# Interface mutations in a nanobody designed against YgiN

The site studied on the quinol monooxygenase YgiN from Nannocystis posed a mixed chemical problem. Its helices, loop and strand placed acidic side chains beside nonpolar ones, so a binder had to cover hydrophobic surface without stranding polar groups away from water. All structures and binding changes described here were computed, and none was measured.

Target sequence: MEDRSVHVVTTLSTRPQAPEAFAGAMRELVQAGRGLPGNRRFEAYQGTSDPREFVVIEVWDSDEAADAHLSADHTEQTFAAIGPLLAVPSAIVRHVRVA

Starting nanobody: EVQLVESGGRLVRTGGSLRLSCAASGFLSEKYRIGWFRQAPGKEREVVAAITLESQSTWHADFVKGRFTISRDNAKNTVYLQMNSLKPEDTAVYYCAAFRAYDDDLEPEIILYWGQGTQVTVSS

Modelled complex:
């Protein structure tokens, strides 16, 4: 089966005073990302038990579409804004669907 | 398509040396850094060394200073980690990664691409 779709699950943990600023930045990133060629899904979620914990879920048509998103100006602006808000480093990891 | 592929991990004796390579393919913005991370069994992944793509400035974690050296070739598509004076505690899977950092200490904040890792084992 040849499915080139790219599934991205990113977990992020913010500093204690940062969750609202982080959520604001995520709303902007999600809105912009959904407008990009090849985006199939873009959602950000906040933990109910710990509001400092977030999960971002993305689906792209291809690695090239995901790469273009990562290099887009608005994405780099978001990364610059949210980087200082993170308690620990966050990794963007690509997956293929198994189920 | 951006890919990072590590190579060079193997078994070496205490006191030995090893050179890891990270081949990058595809386009990376000059704003990103390439670095080496490691993860020992039961431990969290930790940054070892980093190099900027723009200026080729380097940074090394205190626990490897004087023993490990990160470098990049002139073609700018391969990053190396020269590992000298190896100790058993250096045993880990070593990962190449492309990331952003916003502090002057070069600690990674957002990691965009990971390699699959290469195993380094240091025996007594």
């Amino acid at each position: 089966m040849e499915d080139r779709s790219v599934h991205v699950v990113t977990t992020l943990s913010t500093r204690p005073q940062a969750p609202e600023a982080f959520a604001g930045a995520m709303r902007e990133l999600v809105q912009a990302g959904r407008g990009l060629p090849g985006n199939r899904r873009f959602e950000a979620y906040q933990g109910t038990s710990d509001p400092r914990e977030f999960v971002v879920i993305e689906v792209w048509d291809s690695d090239e579409a995901a790469d273009a998103h990562l290099s887009a100006d608005h994405t780099e602006q978001t990364f610059a804004a949210i980087g200082p808000l993170l308690a620990v480093p966050s990794a963007i990891v690509r997956h293929v669907r198994v189920a | 398509e951006v890919q990072l592929v590590e190579s060079g991990g193997r078994l070496v004796r205490t006191g030995g040396s090893l050179r890891l390579s990270c081949a990058a393919s595809g386009f990376l913005s000059e704003k990103y850094r390439i670095g080496w991370f490691r993860q020992a069994p039961g431990k969290e992944r930790e940054v070892v060394a980093a190099i900027t793509l723009e200026s080729q400035s380097t940074w090394h974690a205190d626990f490897v200073k004087g023993r490990f050296t990160i470098s990049r070739d002139n073609a700018k598509n391969t990053v190396y980690l020269q590992m000298n004076s190896l100790k058993p505690e250096d045993t880990a899977v070593y990962y190449c990664a492309a990331f952003r950092a916003y502090d002057d200490d070069l600690e990674p904040e957002i990691i965009l691409y990971w390699g699959q890792g290469t195993q380094v084992t240091v025996s007594s």

Residues were numbered sequentially along each chain, not by an antibody scheme. Every mutation was in the nanobody, and each variant was compared with the template, the best design at that point.

## I111V

In the binder's third complementarity-determining loop (CDR3), I111 lay against target P89 and A91 and shared backbone hydrogen bonds with S90 and I92. Shortening it to valine was computed to be unfavorable. No reliable bound arrangement emerged. Valine can make the same backbone bonds, so reduced side-chain packing was the likelier cause.

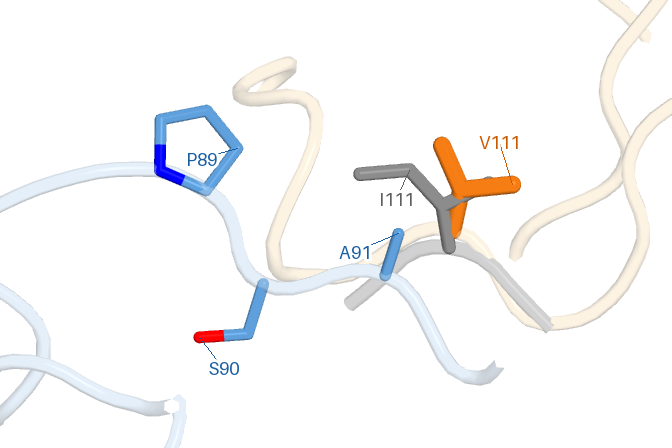
I111V overlaid on the template pose, with the old side chain gray, the new one orange and target P89, S90 and A91 blue. The close-ups each come from a single predicted structure, whose polar contacts are dashed; the text follows the consensus of the predictions, so the two can differ.

## K31R, Y32W and R100G

Binder K31 (CDR1) and R100 (CDR3) formed salt bridges with target E76, while binder Y32 (CDR1) hydrogen-bonded to the backbone of target L70. When all three were replaced, computed binding went down sharply. The variant could not be placed with confidence, and no single mutation could be blamed.

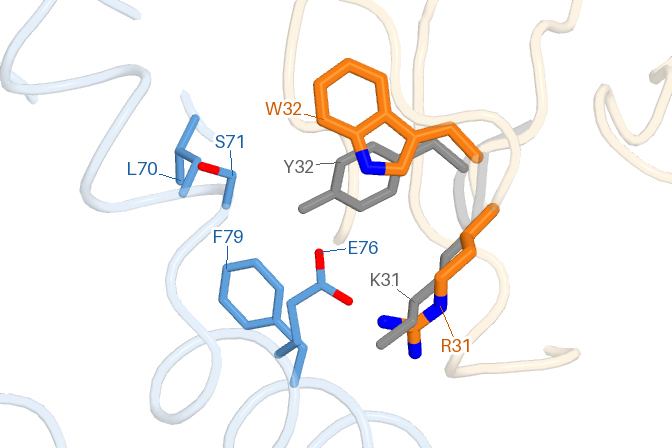
K31R and Y32W overlaid on the template pose near target L70, S71, E76 and F79.

## I110Q

I110 in CDR3 rested on a nonpolar cluster of target F79, I82 and I92. Glutamine here was computed to be strongly unfavorable, leaving the binding geometry uncertain. Its amide would probably have shed water without finding hydrogen-bond partners among those side chains.

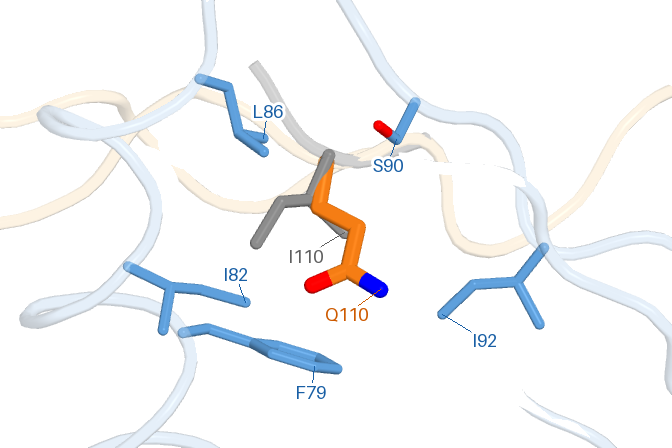
I110Q overlaid on the template pose among target F79, I82, L86 and I92.

## I110S

Serine replaced the same isoleucine against target F79, I82 and I92. Computed binding went far down, and no dependable complex was predicted. A small polar side chain presumably left the hydrophobic patch unfilled.

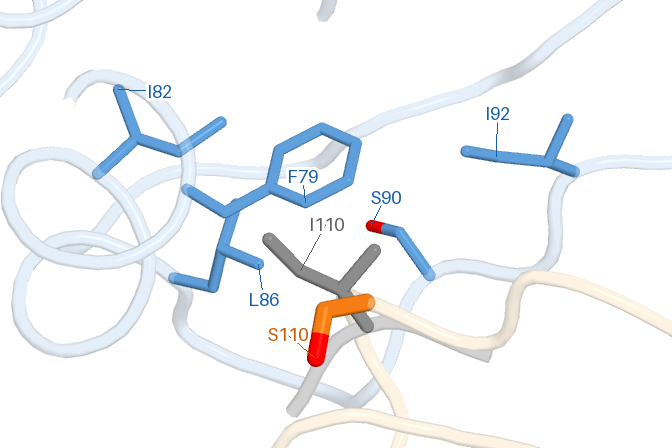
I110S overlaid on the template pose among target F79, I82, L86 and I92.

## Y113H

Y113 in CDR3 hydrogen-bonded to target D67 and R94 and leaned on D67 and L70. The change to histidine was computed to be highly unfavorable. Its contacts could not be assigned reliably, but the smaller ring may have been unable to reproduce tyrosine's packing and the reach of its hydroxyl.

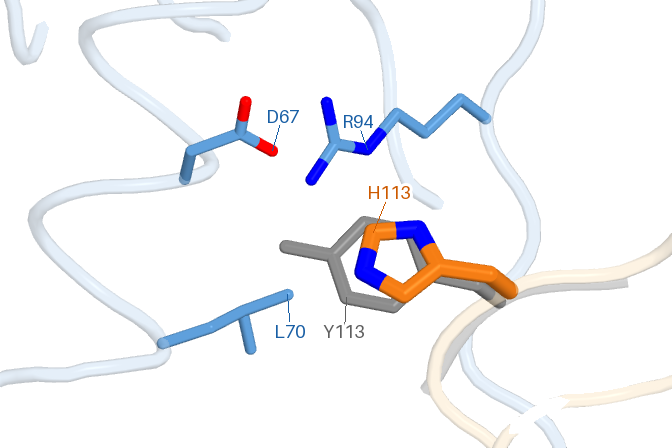
Y113H beside target D67, L70 and R94.

## I110L

Binder I110, in contact with target F79, I82 and I92, was exchanged for its isomer leucine. Computed binding went down steeply, with no trustworthy pose. Because size and hydrophobicity were preserved, the position appeared to be sensitive to shape, perhaps favoring isoleucine's branch next to the backbone.

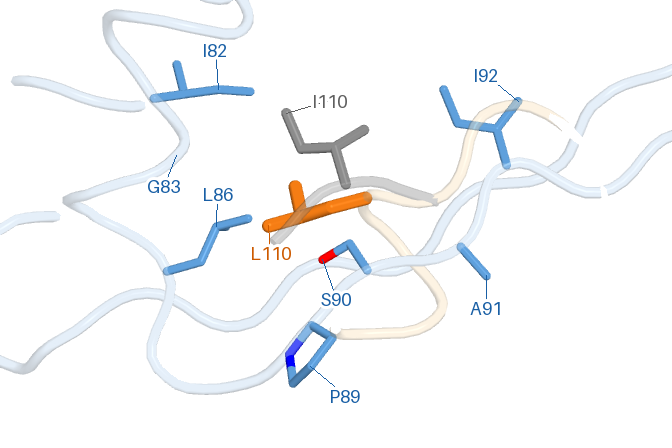
I110L overlaid on the template pose near target I82, L86, S90 and I92.

## R100N

Asparagine replaced binder R100, a salt-bridge partner of target E76. The mutation was computed to be very unfavorable, and the complex was poorly defined. Asparagine lacks both the charge and the long aliphatic stem of arginine, so either loss could have mattered.

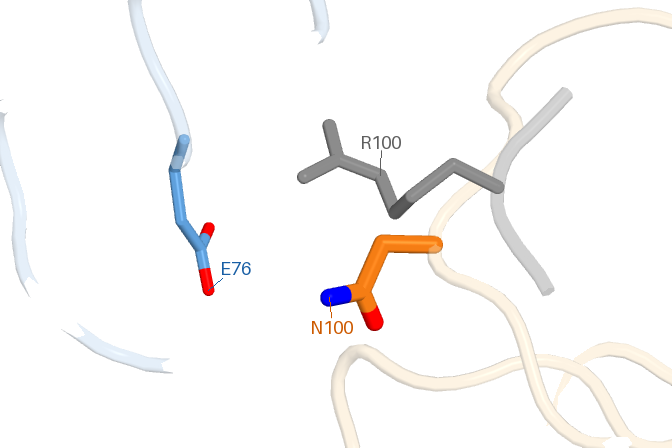
R100N overlaid on the template pose near target E76.

## E109F

E109 in CDR3 touched target G83 and paired its backbone with that of S90. With phenylalanine in its place, computed binding went up greatly, and this variant became the template.

The backbone bond persisted, and the ring settled against target P89. Elsewhere, binder F27 met target S71, binder S29 hydrogen-bonded to target E76, and binder R100 reached target F79. Aromatic rings pack well against proline, which may have steadied the whole interface; removing a negative charge near an acidic site may also have helped.

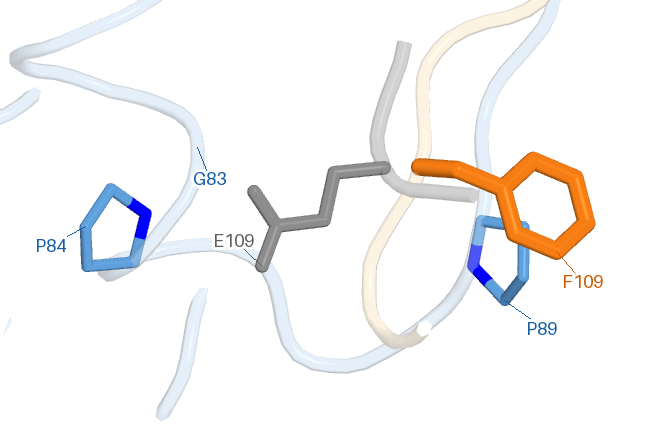
E109F beside target G83, P84 and P89.

## E30R

E30 in CDR1 had no persistent contact with the target. Reversing its charge with arginine was computed to be favorable, and the mutation was carried forward. R30 also lacked a stable partner, although neighboring K31 now lay against target E76. Direct contacts did not explain the gain; longer-range attraction to the acidic surface was one possibility.

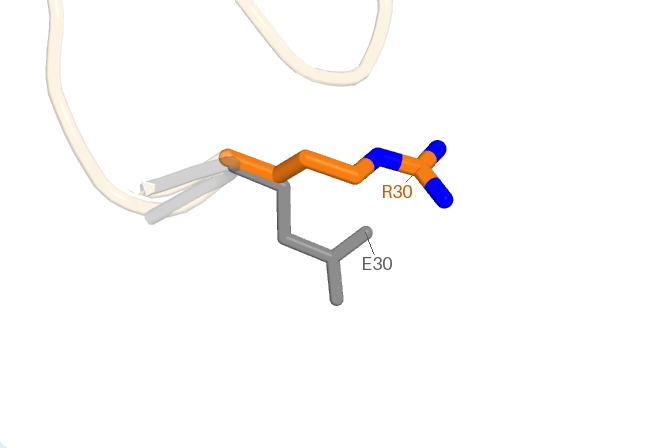
E30R, with no target residue close enough to be drawn.

## Y32W, Y102F and F109Y

Binder Y32 hydrogen-bonded to the backbone of target L70. In CDR3, Y102 bonded to the backbone of target F79 and covered F79 and G83, while binder F109 rested on target P89 and paired with the S90 backbone. Together, these aromatic exchanges sent computed binding up, and all three entered the template.

W32 spread over target L70 and S71, F102 kept the packing without the hydrogen bond, and Y109 retained its predecessor's contacts. Binder I110 lost touch with target I82. The larger indole surface may have helped, but its contribution was not isolated.

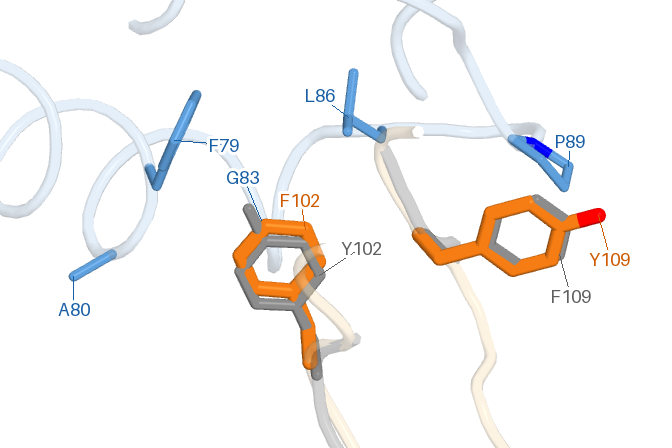
Y102F and F109Y near target F79, G83, L86 and P89.

## R100G

Binder R100 now both formed a salt bridge with target E76 and pressed against F79. Removing its side chain brought computed binding down. Glycine made no lasting contact, and packing was also lost between binder K31 and target E76 and between binder I110 and target S90. Missing bulk or a more flexible loop could have been responsible.

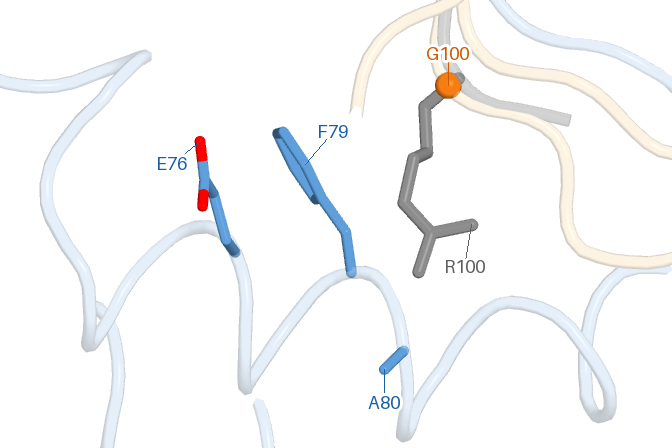
R100G beside target E76, F79 and A80.

## Y113I

Isoleucine replaced binder Y113, which still bonded to target D67 and R94 and contacted L70. This exchange was computed to be unfavorable. I113 did not engage the target consistently, suggesting that hydrophobicity could not substitute for a long, hydroxyl-tipped ring.

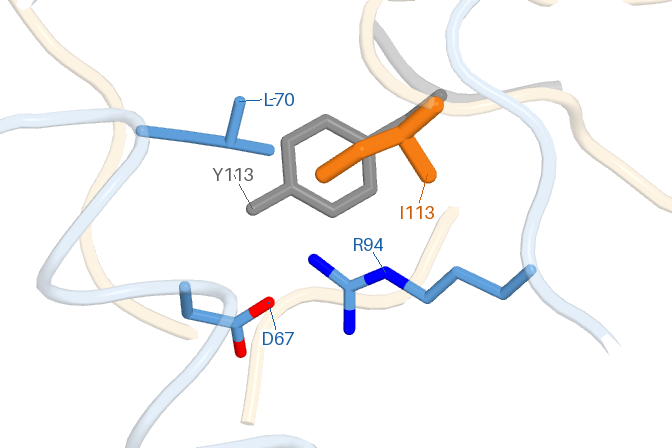
Y113I beside target D67, L70 and R94.

## K31A, I110M and Y113V

In the template, binder K31 touched target E76, binder I110 sat among target F79, L86, S90 and I92, and binder Y113 bridged target D67 and R94. Computed binding went down markedly for the triple variant.

The nanobody shifted. A31 only grazed target E76, M110 no longer reached target L86, and V113 had no steady partner. Framework V2 also lost its hold on target D67. The penalty may have been spread across these changes.

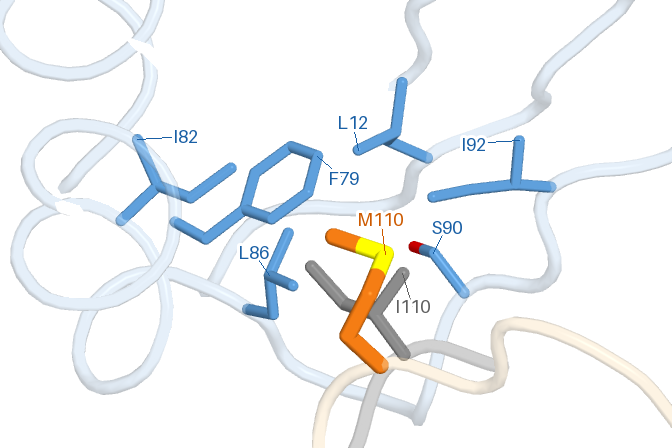
I110M among target L12, F79, I82, L86, S90 and I92.

## K31R, F102Y and Y109K

These mutations altered the binder residues lying against target E76, F79 and G83, and P89, respectively. The combination was computed to be strongly unfavorable, even though R31 gained a salt bridge to target D73. Y102 left target F79 for P84 while keeping G83, and K109 traded target P89 for G83 while keeping its backbone bond. Lost aromatic packing plausibly outweighed the new ion pair, although the effects were not separated.

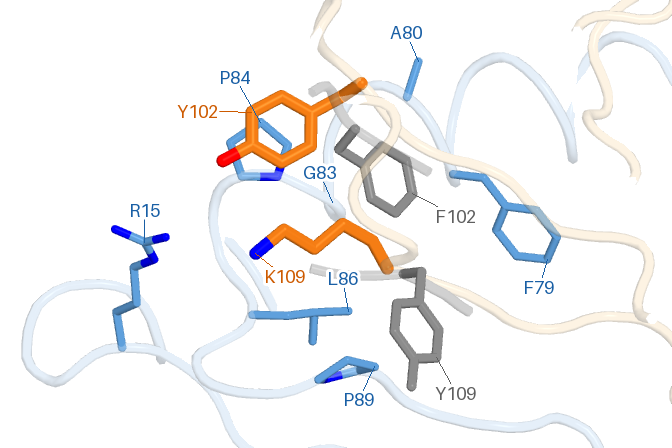
F102Y and Y109K near target F79, G83, P84 and P89.

## Y113V

Valine alone was substituted for binder Y113, the partner of target D67, L70 and R94. Computed binding went down. V113 made no stable contact, and binder V2 lost its backbone hydrogen bond and packing with target D67. New contacts of binder W32 with target F79 and binder F102 with target L86 apparently did not compensate.

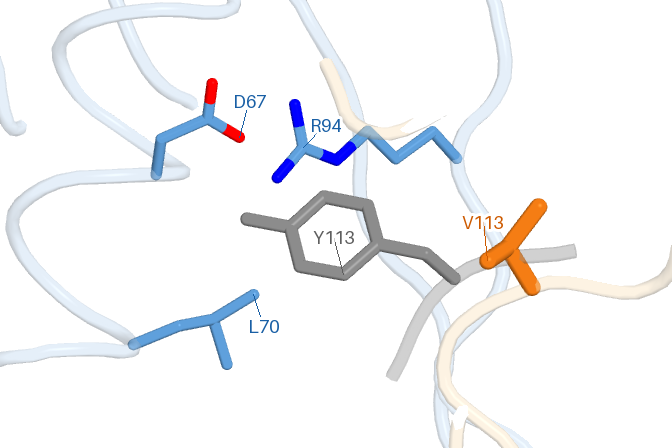
Y113V beside target D67, L70 and R94.

## F102D, L106G and P108T

Within CDR3, F102 covered target F79 and G83, L106 had no regular target partner, and P108 touched target L86. Mutating them together was computed to be unfavorable. D102 moved to target P84 and T108 to target V88, G106 remained unengaged, and binder R100 lost its salt bridge. A carboxylate probably suited the nonpolar surface poorly, and the other mutations may have loosened the loop.

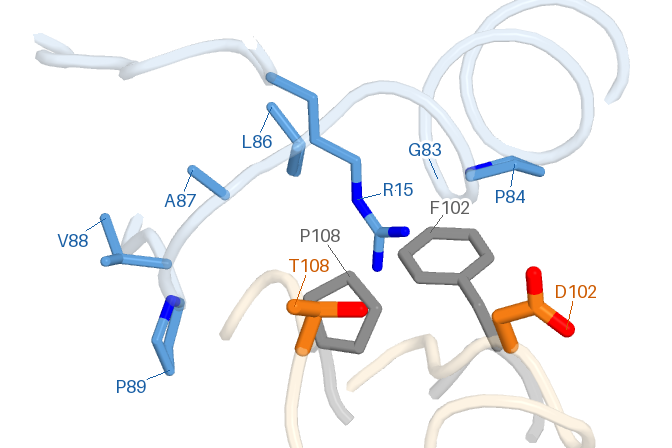
P108T and F102D near target G83, P84, L86 and V88.

## W32Y, F102E and Y109L

The three binder rings lay on target L70 and S71, F79 and G83, and P89, respectively. Their replacement drove computed binding far down. Y32 merely brushed the target, E102 contacted target A80 instead, and binder R100 lost its salt bridge. L109 preserved the contacts with target P89 and S90, so positions 32 and 102 were the likelier, though unproven, sources of the loss.

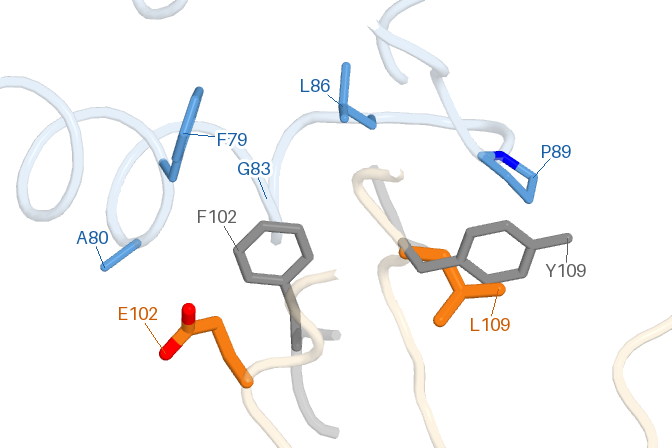
F102E and Y109L near target F79, A80, G83 and P89.

## R100V

Valine replaced binder R100, which paired with target E76 and leaned on F79. Computed binding was essentially unchanged, and the template was retained. V100 kept the F79 contact without the salt bridge. Alongside the glycine and asparagine results, this suggested that nonpolar bulk mattered more than charge, although asparagine had been tested in an earlier template.

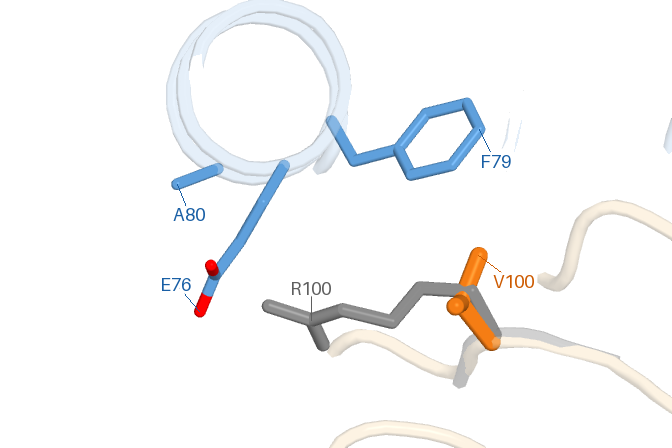
R100V beside target E76, F79 and A80.

## The resulting design and the preferences of the site

The best design carried E30R, Y32W, Y102F and E109Y, the last by way of phenylalanine. Its computed binding was far above that of the starting nanobody, and its interface was predicted with confidence.

Final nanobody: EVQLVESGGRLVRTGGSLRLSCAASGFLSRKWRIGWFRQAPGKEREVVAAITLESQSTWHADFVKGRFTISRDNAKNTVYLQMNSLKPEDTAVYYCAAFRAFDDDLEPYIILYWGQGTQVTVSS

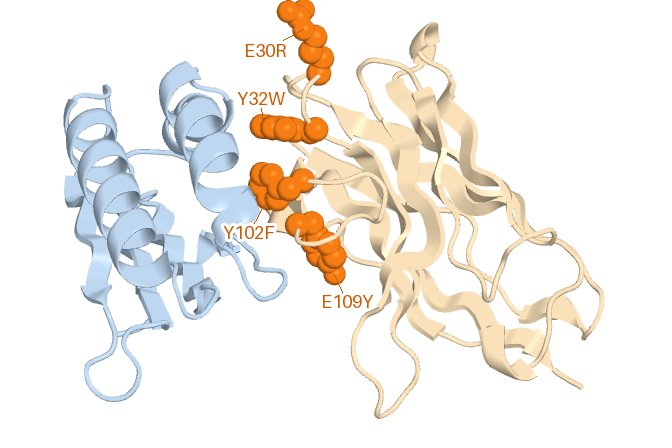
The final complex, with the target pale blue, the binder pale orange and side chains that differ from the start as orange spheres.

The predictions favored an interface carried by CDR3, with binder positions 109 and 111 pairing their backbones along target S90 and I92. They preferred an aromatic ring at 109 against target P89, isoleucine at 110 among target F79, L86 and I92, isoleucine at 111 over target A91, and tyrosine at 113 between target D67 and R94. Binder L112 contacted target L70 and F79 but was never varied.

Around this core, the predictions favored arginine over glutamate at binder position 30 and accepted arginine or valine at 100 against target F79. Binder W32 and F102 were supported only in combination with other mutations. The computed results argued against polar or differently branched residues at 110, shorter side chains at 111 and 113, and glycine or asparagine at 100. With less certainty, they also argued against acidic residues at 102 and charge at 109.